The target is diphosphoinositol polyphosphate phosphohydrolase 3-alpha from Magnetospirillum: MPSPKTRLQFAAFPYRVVDGQPMVALVTSRETRRWILPKGQPEKRLKPHQVAEVEAYEEAGLIGRIVERPLCAFPSLKRLRSGREVPTEVVVFLLEVQHELDNWPERRQRQRRWMSPGEAAAVTGEAGLVPVLLEFEALWV

The starting design is a 67-residue minibinder: MQNYTLEELSRLVFITKYYLKKAKYRYRQLKKNGELTPEKDKEYRRRIRKGKKSLREYKRRYKEAAQ

Predicted starting complex, target first:
Amino acid sequence: MPSPKTRLQFAAFPYRVVDGQPMVALVTSRETRRWILPKGQPEKRLKPHQVAEVEAYEEAGLIGRIVERPLCAFPSLKRLRSGREVPTEVVVFLLEVQHELDNWPERRQRQRRWMSPGEAAAVTGEAGLVPVLLEFEALWV
Amino acid sequence: MQNYTLEELSRLVFITKYYLKKAKYRYRQLKKNGELTPEKDKEYRRRIRKGKKSLREYKRRYKEAAQ
């Protein structure tokens, strides 16, 4: 059984539909440059989906309609400043992207890339995200 | 000129306002803790300056769209 002390993170799953096909956006992590979802830690003054919404703006420059009901959750790791890794649970919220900004807060620290869900599953550095991407793709047949 | 709907502008104001609060808080914590390197100082000052500019612009566009 997972420990109730696992740290939470709230992630946006940014997607759009191009010619009837879903595309998902990933960003690179700041230190290891791995393809991940935009995500952040709990904020006292924000609901979980609002954290994901703000992080999508801050990390990826993506604006849209965030769905309050979580899509899913998956286990991950967070690298602390010490270099030690701690277990996290990433709670994922769908973000239907309406606008993609050319300038955003972390533009200089992160790359942003649109991919098919299958391409994203092949390149993501988040092993727990792979089944989420494949299941998402299956919804669009 | 007007690339956003009124609803979208409202959302942009909300998001940039919260981001700006968050960036300012982080900046103050770095100062307080003695962790503010020259590189981080320059980065956060830039983020806060750009965030203020964006917030003012989205609020202005919101007022125009609401006419």
């Amino acid at each position: 059984m997972p420990s109730p002390k696992t740290r939470l993170q709230f992630a946006a799953f940014p997607y759009r539909v191009v010619d009837g096909q879903p595309m998902v956006a990933l960003v690179t992590s700041r230190e290891t440059r791995r393809w991940i979802l935009p995500k952040g830690q709990p904020e006292k003054r924000l609901k979980p989906h609002q954290v994901a919404e703000v992080e999508a703006y801050e990390e990826a420059g993506l604006i849209g309609r965030i769905v309050e009901r979580p899509l899913c959750a998956f286990p991950s790791l967070k690298r602390l400043r010490s270099g030690r890794e701690v277990p996290t649970e990433v709670v994922v919220f769908l973000l239907e992207v309406q606008h993609e900004l050319d300038n955003w807060p972390e533009r200089r620290q992160r790359q942003r890339r649109w991919m098919s869900p299958g391409e994203a599953a092949a390149v993501t550095g988040e092993a727990g995200l792979v089944p989420v991407l494949l299941e998402f793709e299956a919804l669009w047949v | 000129m007007q690339n956003y709907t009124l609803e979208e502008l409202s959302r942009l104001v909300f998001i940039t306002k919260y981001y700006l609060k968050k960036a300012k808080y982080r900046y103050r914590q770095l100062k307080k803790n003695g962790e503010l390197t020259p590189e981080k100082d320059k980065e956060y000052r830039r983020r806060i300056r750009k965030g203020k500019k964006s917030l003012r612009e989205y609020k202005r566009r919101y007022k125009e769209a609401a006419q």

The site includes a target helix bearing Glu53, Val54, Glu55, Tyr57 and Glu58, strand residues Ile63, Gln98 and His99, and a stretch from Pro105 to Gln109. The binder's first helix meets the target helix and strands, its opening loop lies by His99, and its second helix faces Arg30, Arg108 and Gln109. All structures and outcomes here are computed predictions about the interface, not measurements. Each round changes binder residues in the parent sequence, meaning the best design so far.

With Arg11Leu + Arg47Tyr, the design is expected to be a weaker binder. In the parent sequence, Arg11 on the first helix hydrogen-bonds to target Gln98 and the Gly64 backbone, while Arg47 on the second bonds to target Gln109. A leucine side chain cannot make such bonds, which may contribute, but the variant cannot be placed reliably on the target.

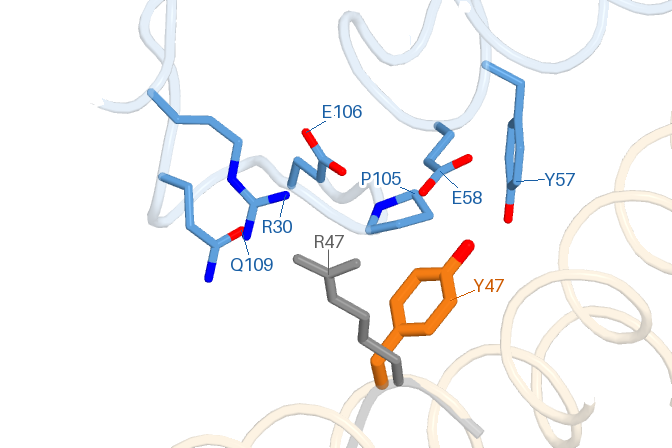
Arg47Tyr, overlaid on the parent's pose near target Arg30, Glu106 and Gln109, with the old side chain gray, the new one orange and target residues blue. The close-ups each come from a single predicted structure, whose polar contacts are dashed; the text goes by what most predictions agree on, which may be fewer bonds.

Arg11Ala + Arg26Leu is also expected to give a weaker binder. Alanine removes the hydrogen-bonding group at position 11, and leucine removes the charge that pairs binder Arg26, farther along the first helix, with target Glu58. Either loss could matter, and the new contacts are uncertain.

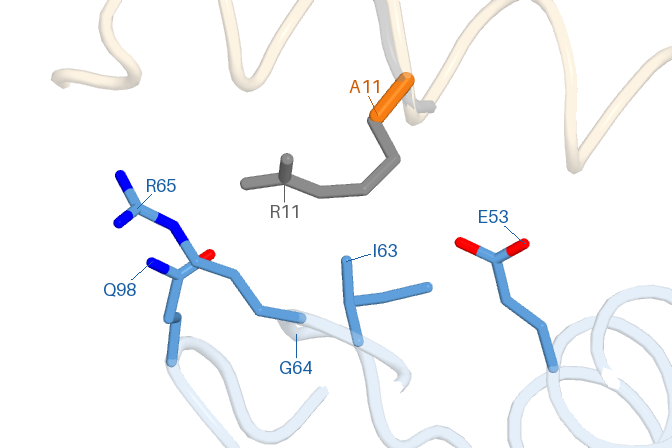
Arg11Ala, overlaid on the parent's pose beside target Glu53, Gly64 and Gln98.

Arg46Lys is expected to bind about as well as the parent sequence, and is not kept. This second-helix arginine rests against target Arg108 despite their shared positive charge. Lysine would presumably preserve any repulsion, though its placement is unclear.

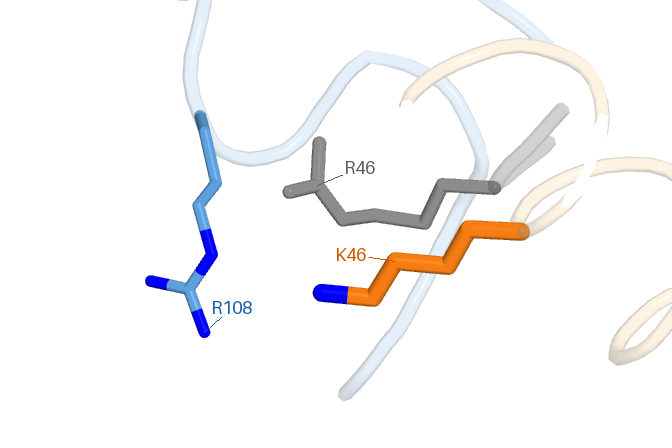
Arg46Lys beside target Arg108.

A weaker binder is expected from Thr16Tyr + Lys22Arg. On the first helix, Thr16 touches target Tyr57, and Lys22 forms salt bridges with target Glu55 and Glu58. Tyrosine adds considerable bulk, while arginine keeps the charge but alters its shape and reach. Without a dependable model of the complex, neither can be singled out.

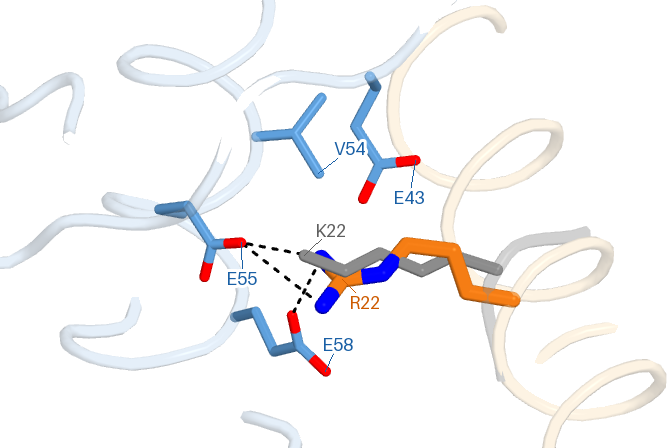
Lys22Arg among target Glu43, Glu55 and Glu58.

Glu43Asp leaves predicted binding essentially unchanged, so the parent sequence stays. Both acids hydrogen-bond from the binder's second helix to target Gln109, suggesting that this contact tolerates a side chain one carbon shorter.

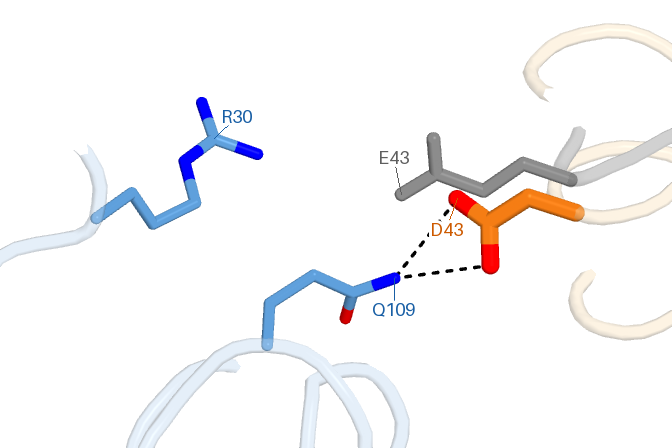
Binder Glu43Asp with target Arg30 and Gln109.

Glu43Gln + Arg47Met is expected to make a weaker binder. Both original residues hydrogen-bond to target Gln109. Methionine would remove the like-charge encounter between binder Arg47 and target Arg30, but also gives up a hydrogen-bond donor. That trade may be unfavorable, although the variant's arrangement is too uncertain to tell.

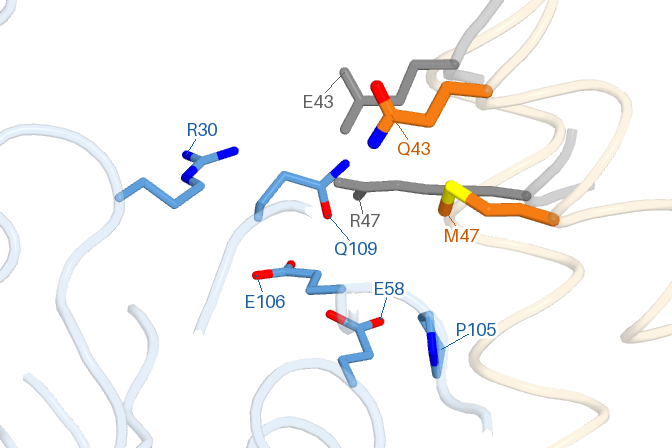
Binder Glu43Gln + Arg47Met near target Arg30, Glu106 and Gln109.

The round with Ile15Asn + Lys22Asn yields what is expected to be a weaker binder. Ile15, on the first helix, lies against target Glu53 and Tyr57. Asparagine offers less nonpolar surface there, and at position 22 it cannot form salt bridges. Both are plausible costs, but no trustworthy pose confirms them.

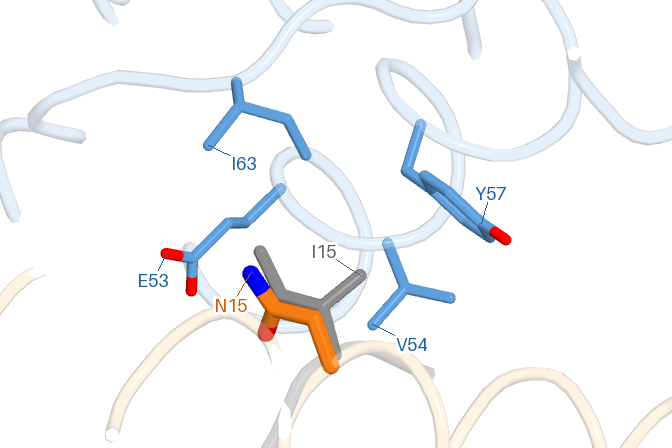
Ile15Asn, overlaid on the parent's pose by target Glu53, Val54, Tyr57 and Ile63.

For Glu8Gln + Arg11Tyr, the expectation is again a weaker binder. Binder Glu8, early in the first helix, touches and hydrogen-bonds to target His99. Glutamine could in principle do likewise, whereas a rigid tyrosine might struggle to reach the partners of Arg11. The prediction leaves their actual contacts unresolved.

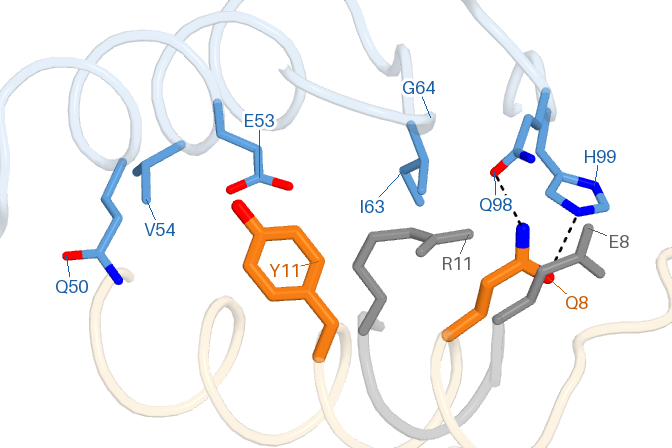
Glu8Gln + Arg11Tyr with target Glu53, Gly64, Gln98 and His99.

Tyr19Lys + Arg46Trp is expected to be a weaker binder. Tyr19 spreads its ring from the first helix across target Tyr57, Glu58 and Pro105. Lysine substitutes a flexible, charged chain, while tryptophan puts a large ring at the position facing target Arg108. The binding geometry is uncertain, so the cause remains open.

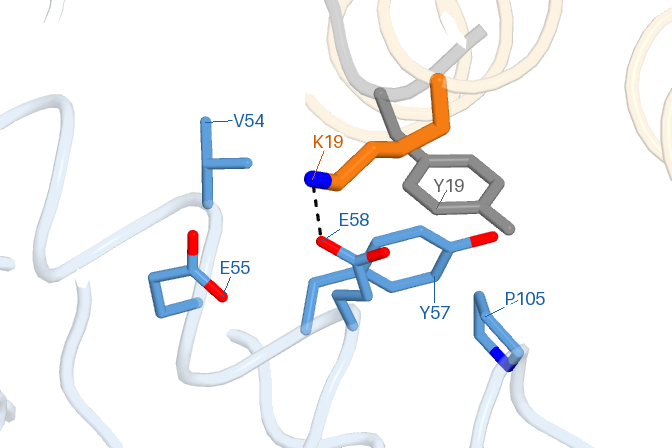
Tyr19Lys near target Tyr57, Glu58 and Pro105.

With Asn3Lys + Glu43Phe, a weaker binder is expected, and the starting design remains the parent sequence. Asn3 in the opening loop only grazes target His99. Phenylalanine cannot reproduce the hydrogen bond from binder Glu43 to target Gln109, and its bulk may fit poorly in these polar surroundings, but no reliable placement emerges.

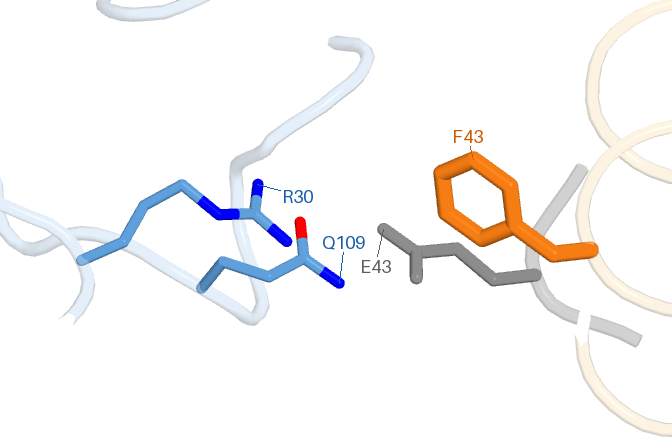
Binder Glu43Phe beside target Arg30 and Gln109.

Tyr4Phe + Ile15Leu is expected to be a far stronger binder and becomes the parent sequence. In the opening loop, Tyr4 contacts target His99; phenylalanine, lacking the hydroxyl, also reaches Leu101. Leu15 keeps the contacts with target Glu53 and Tyr57 and, branching farther from the backbone, adds Val54. Better nonpolar packing is a reasonable explanation, though the credit cannot be divided.

Unchanged binder residues respond too. Gln2 gains a hydrogen bond to the backbone of target Glu100, Arg11 a salt bridge with Glu53, and Leu12 a contact with Leu101. Meanwhile, binder Tyr19 loses touch with target Tyr57, and Arg47 loses its bond to Gln109.

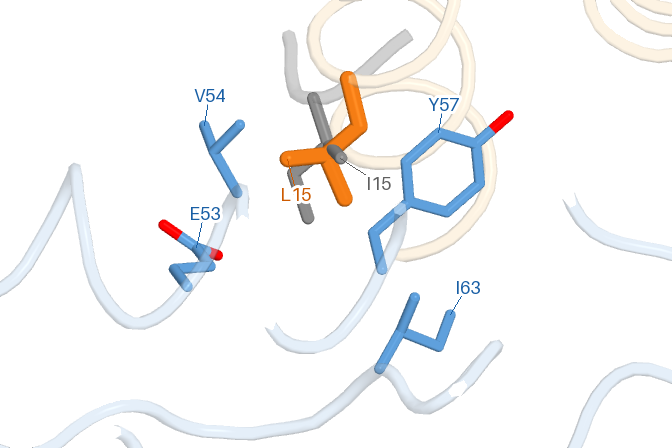
Ile15Leu among target Glu53, Val54, Tyr57 and Ile63.

Lys50Glu is expected to give a stronger binder and is carried forward. Lys50, on the second helix, only brushes target Asn103, whereas glutamate forms a salt bridge with Arg108. Binder Glu35, in the loop between the helices, also gains a salt bridge with target Arg81. This change stands alone, so the gain belongs to it, probably because an acid complements the nearby arginine.

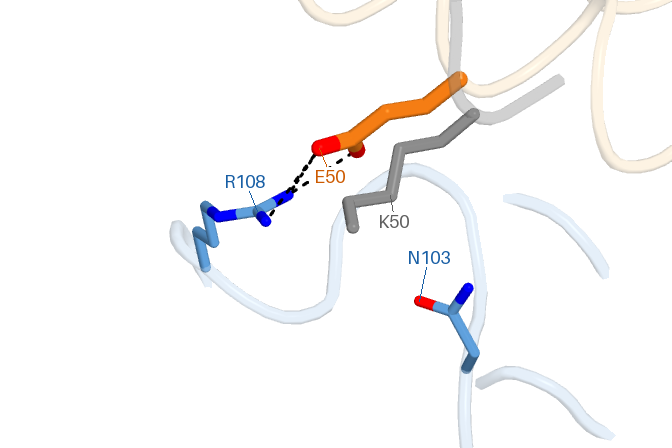
Lys50Glu with target Asn103 and Arg108.

A far weaker binder is expected from Phe4Ala + Glu35Met. Alanine gives up the ring's packing against target His99 and Leu101, retaining only a marginal touch on His99. Methionine loses the salt bridge to target Arg81, and binder Gln2 loses its backbone hydrogen bond. Losses in either binder loop could be responsible.

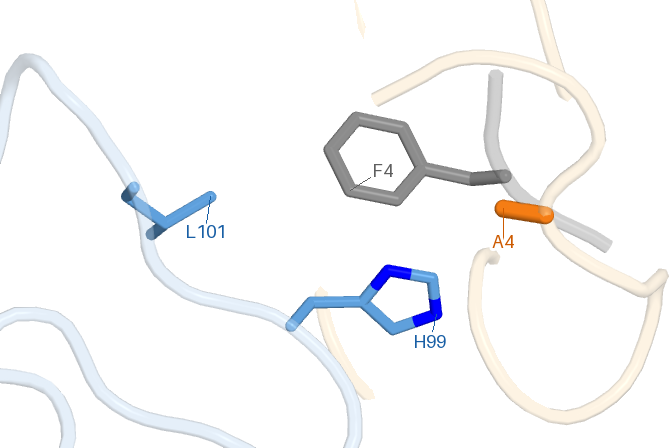
Phe4Ala beside target His99 and Leu101.

Gln2Glu + Phe4Tyr is likewise expected to be a far weaker binder. Glu2 makes no lasting contact in place of the bond to target Glu100, and Tyr4 touches target His99 but no longer Leu101. Small chemical differences may matter here: glutamate lacks glutamine's hydrogen-bond donor, and tyrosine's hydroxyl may suit a leucine neighbor poorly.

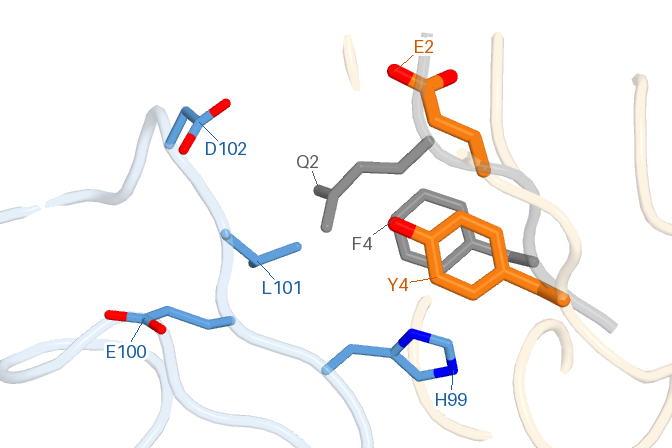
Gln2Glu + Phe4Tyr along target His99, Glu100, Leu101 and Asp102.

With Phe4Trp + Glu50Phe, the design is expected to be a weaker binder. Trp4 still contacts target His99 and Leu101, while Phe50 trades the Arg108 salt bridge for packing against target Asn103, Trp104 and Pro105. Binder Gln2, Lys22 and Glu35 also lose their links to target Glu100, Glu55 and Arg81, respectively. The added aromatic surface apparently fails to repay these polar losses.

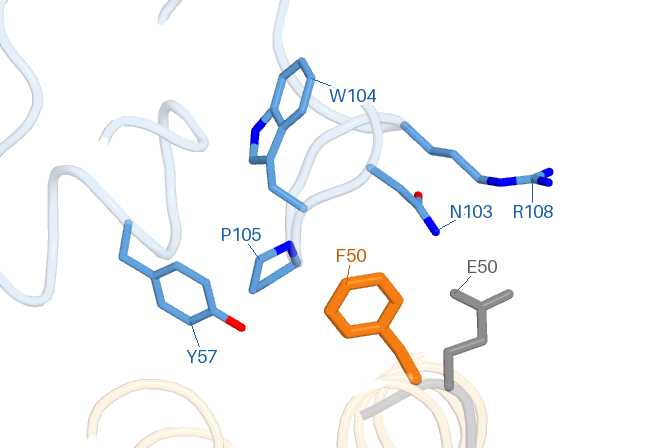
Glu50Phe near target Asn103, Trp104, Pro105 and Arg108.

Gln2Glu + Lys22Ser is expected to produce a far weaker binder. Here Glu2 touches target Leu101, but lacks the bond to Glu100 and sits near negatively charged Asp102. Ser22 makes no stable contact, where lysine bridges target Glu43, Glu55 and Glu58. Both changes make the binder more negative opposite acidic surfaces, a likely disadvantage.

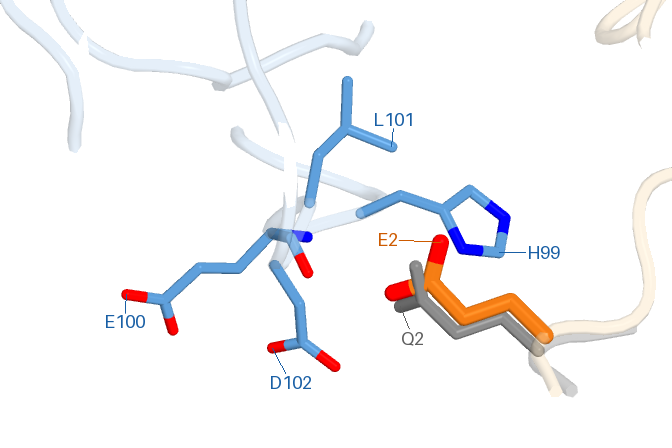
Gln2Glu beside target Glu100, Leu101 and Asp102.

Tyr18His + Tyr19Ser is expected to be a stronger binder and becomes the parent sequence. On the first helix, His18 preserves tyrosine's hydrogen bond to target Glu43 and its packing against Leu46 and Val54. Ser19 gives up target Pro105, but touches Tyr57 and Glu58 and adds a hydrogen bond to Glu58. Elsewhere, binder Glu43 and Arg47 gain packing against target Gln109 and Glu106, respectively, and binder Lys21 no longer sits close to the like charge of target Arg45. Smaller polar side chains may let the helix settle better, though neither change is tested alone.

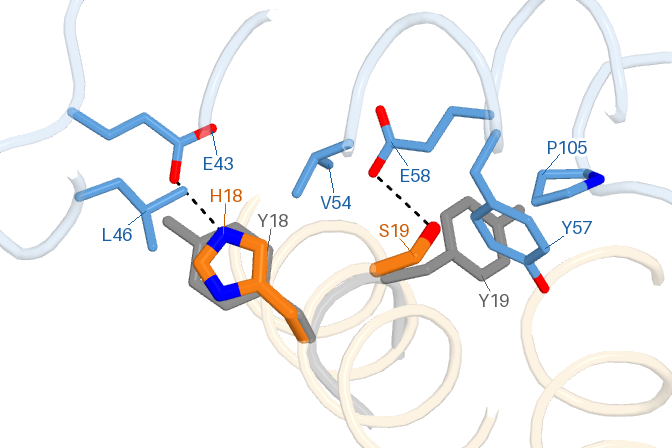
Tyr18His + Tyr19Ser with target Glu43, Leu46, Val54, Tyr57 and Glu58.

Asn3His + Leu15Tyr is expected to be a comparable binder and is not adopted. Position 3 still only skims target His99. Tyr15 keeps leucine's partners, reaches target Ile63 and hydrogen-bonds to Glu53. However, binder Leu12 shifts from target Leu101 to Tyr57, while Ser19 and Lys22 lose packing against target Tyr57 and Glu43, respectively. The gains and losses may cancel.

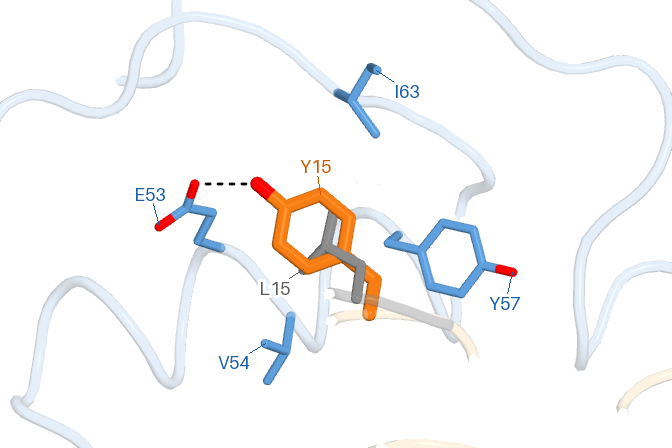
Leu15Tyr among target Glu53, Val54, Tyr57 and Ile63.

Arg11Gln + Glu43Ala leaves expected binding about level, and the parent sequence stands. Gln11 replaces the salt bridge to target Glu53 and the bond to Gln98 with hydrogen bonds to Glu53 and the Gly64 backbone. Binder Ala43 loses a salt bridge with target Arg30 and contact with Gln109. Those interactions may be dispensable, or the two changes may offset each other.

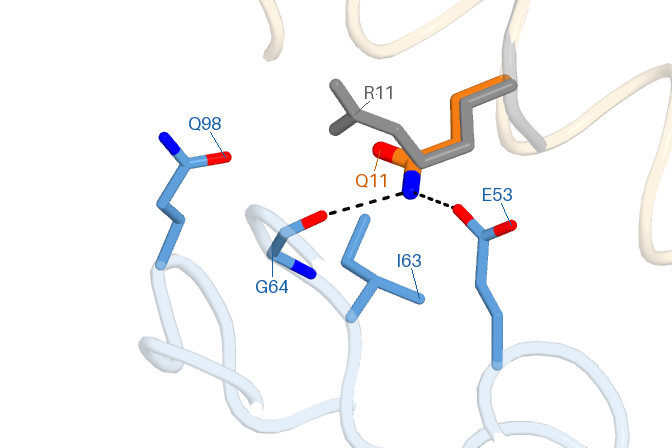
Arg11Gln beside target Glu53, Gly64 and Gln98.

The best design overall carries Tyr4Phe + Ile15Leu + Tyr18His + Tyr19Ser + Lys50Glu and is expected to be a far stronger binder than the start, with a confidently predicted interface.

Its sequence is: MQNFTLEELSRLVFLTKHSLKKAKYRYRQLKKNGELTPEKDKEYRRRIREGKKSLREYKRRYKEAAQ

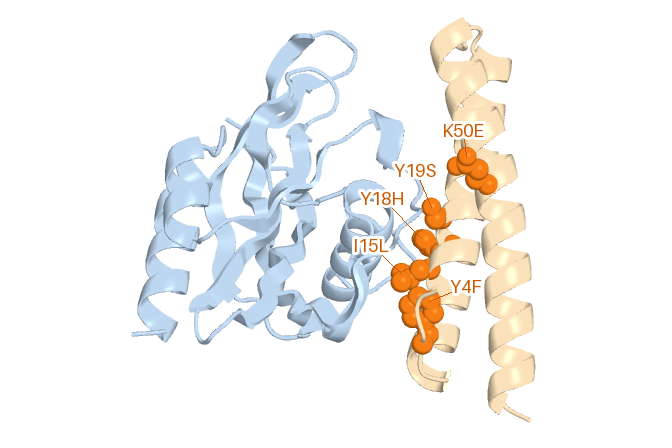
The whole final complex, with the target pale blue, the binder pale orange and side chains that differ from the start as orange spheres.

Against this target, the predictions favor nonpolar packing surrounded by well-matched polar groups. Binder Phe4 covers target His99 and Leu101, Leu12 meets Ile63 and Leu101, and Leu15 sits against Glu53, Val54 and Tyr57, where tyrosine also appears tolerable. Around these, they favor a hydrogen-bond donor such as Gln2 for the target's Glu100 backbone, a flexible polar residue such as arginine or glutamine at position 11, and the compact His18 and Ser19 pair. For charge, they favor binder Lys22 facing target Glu43, Glu55 and Glu58, and an acid at position 50 facing target Arg108, with binder Glu35 pairing with target Arg81.

The predictions argue against an acid at binder position 2, replacing Phe4 or Lys22, and putting nonpolar or aromatic residues at position 11 or phenylalanine at 50. Each of those warnings rests on paired changes, so they are less firmly isolated than the predicted benefit of glutamate over lysine at position 50.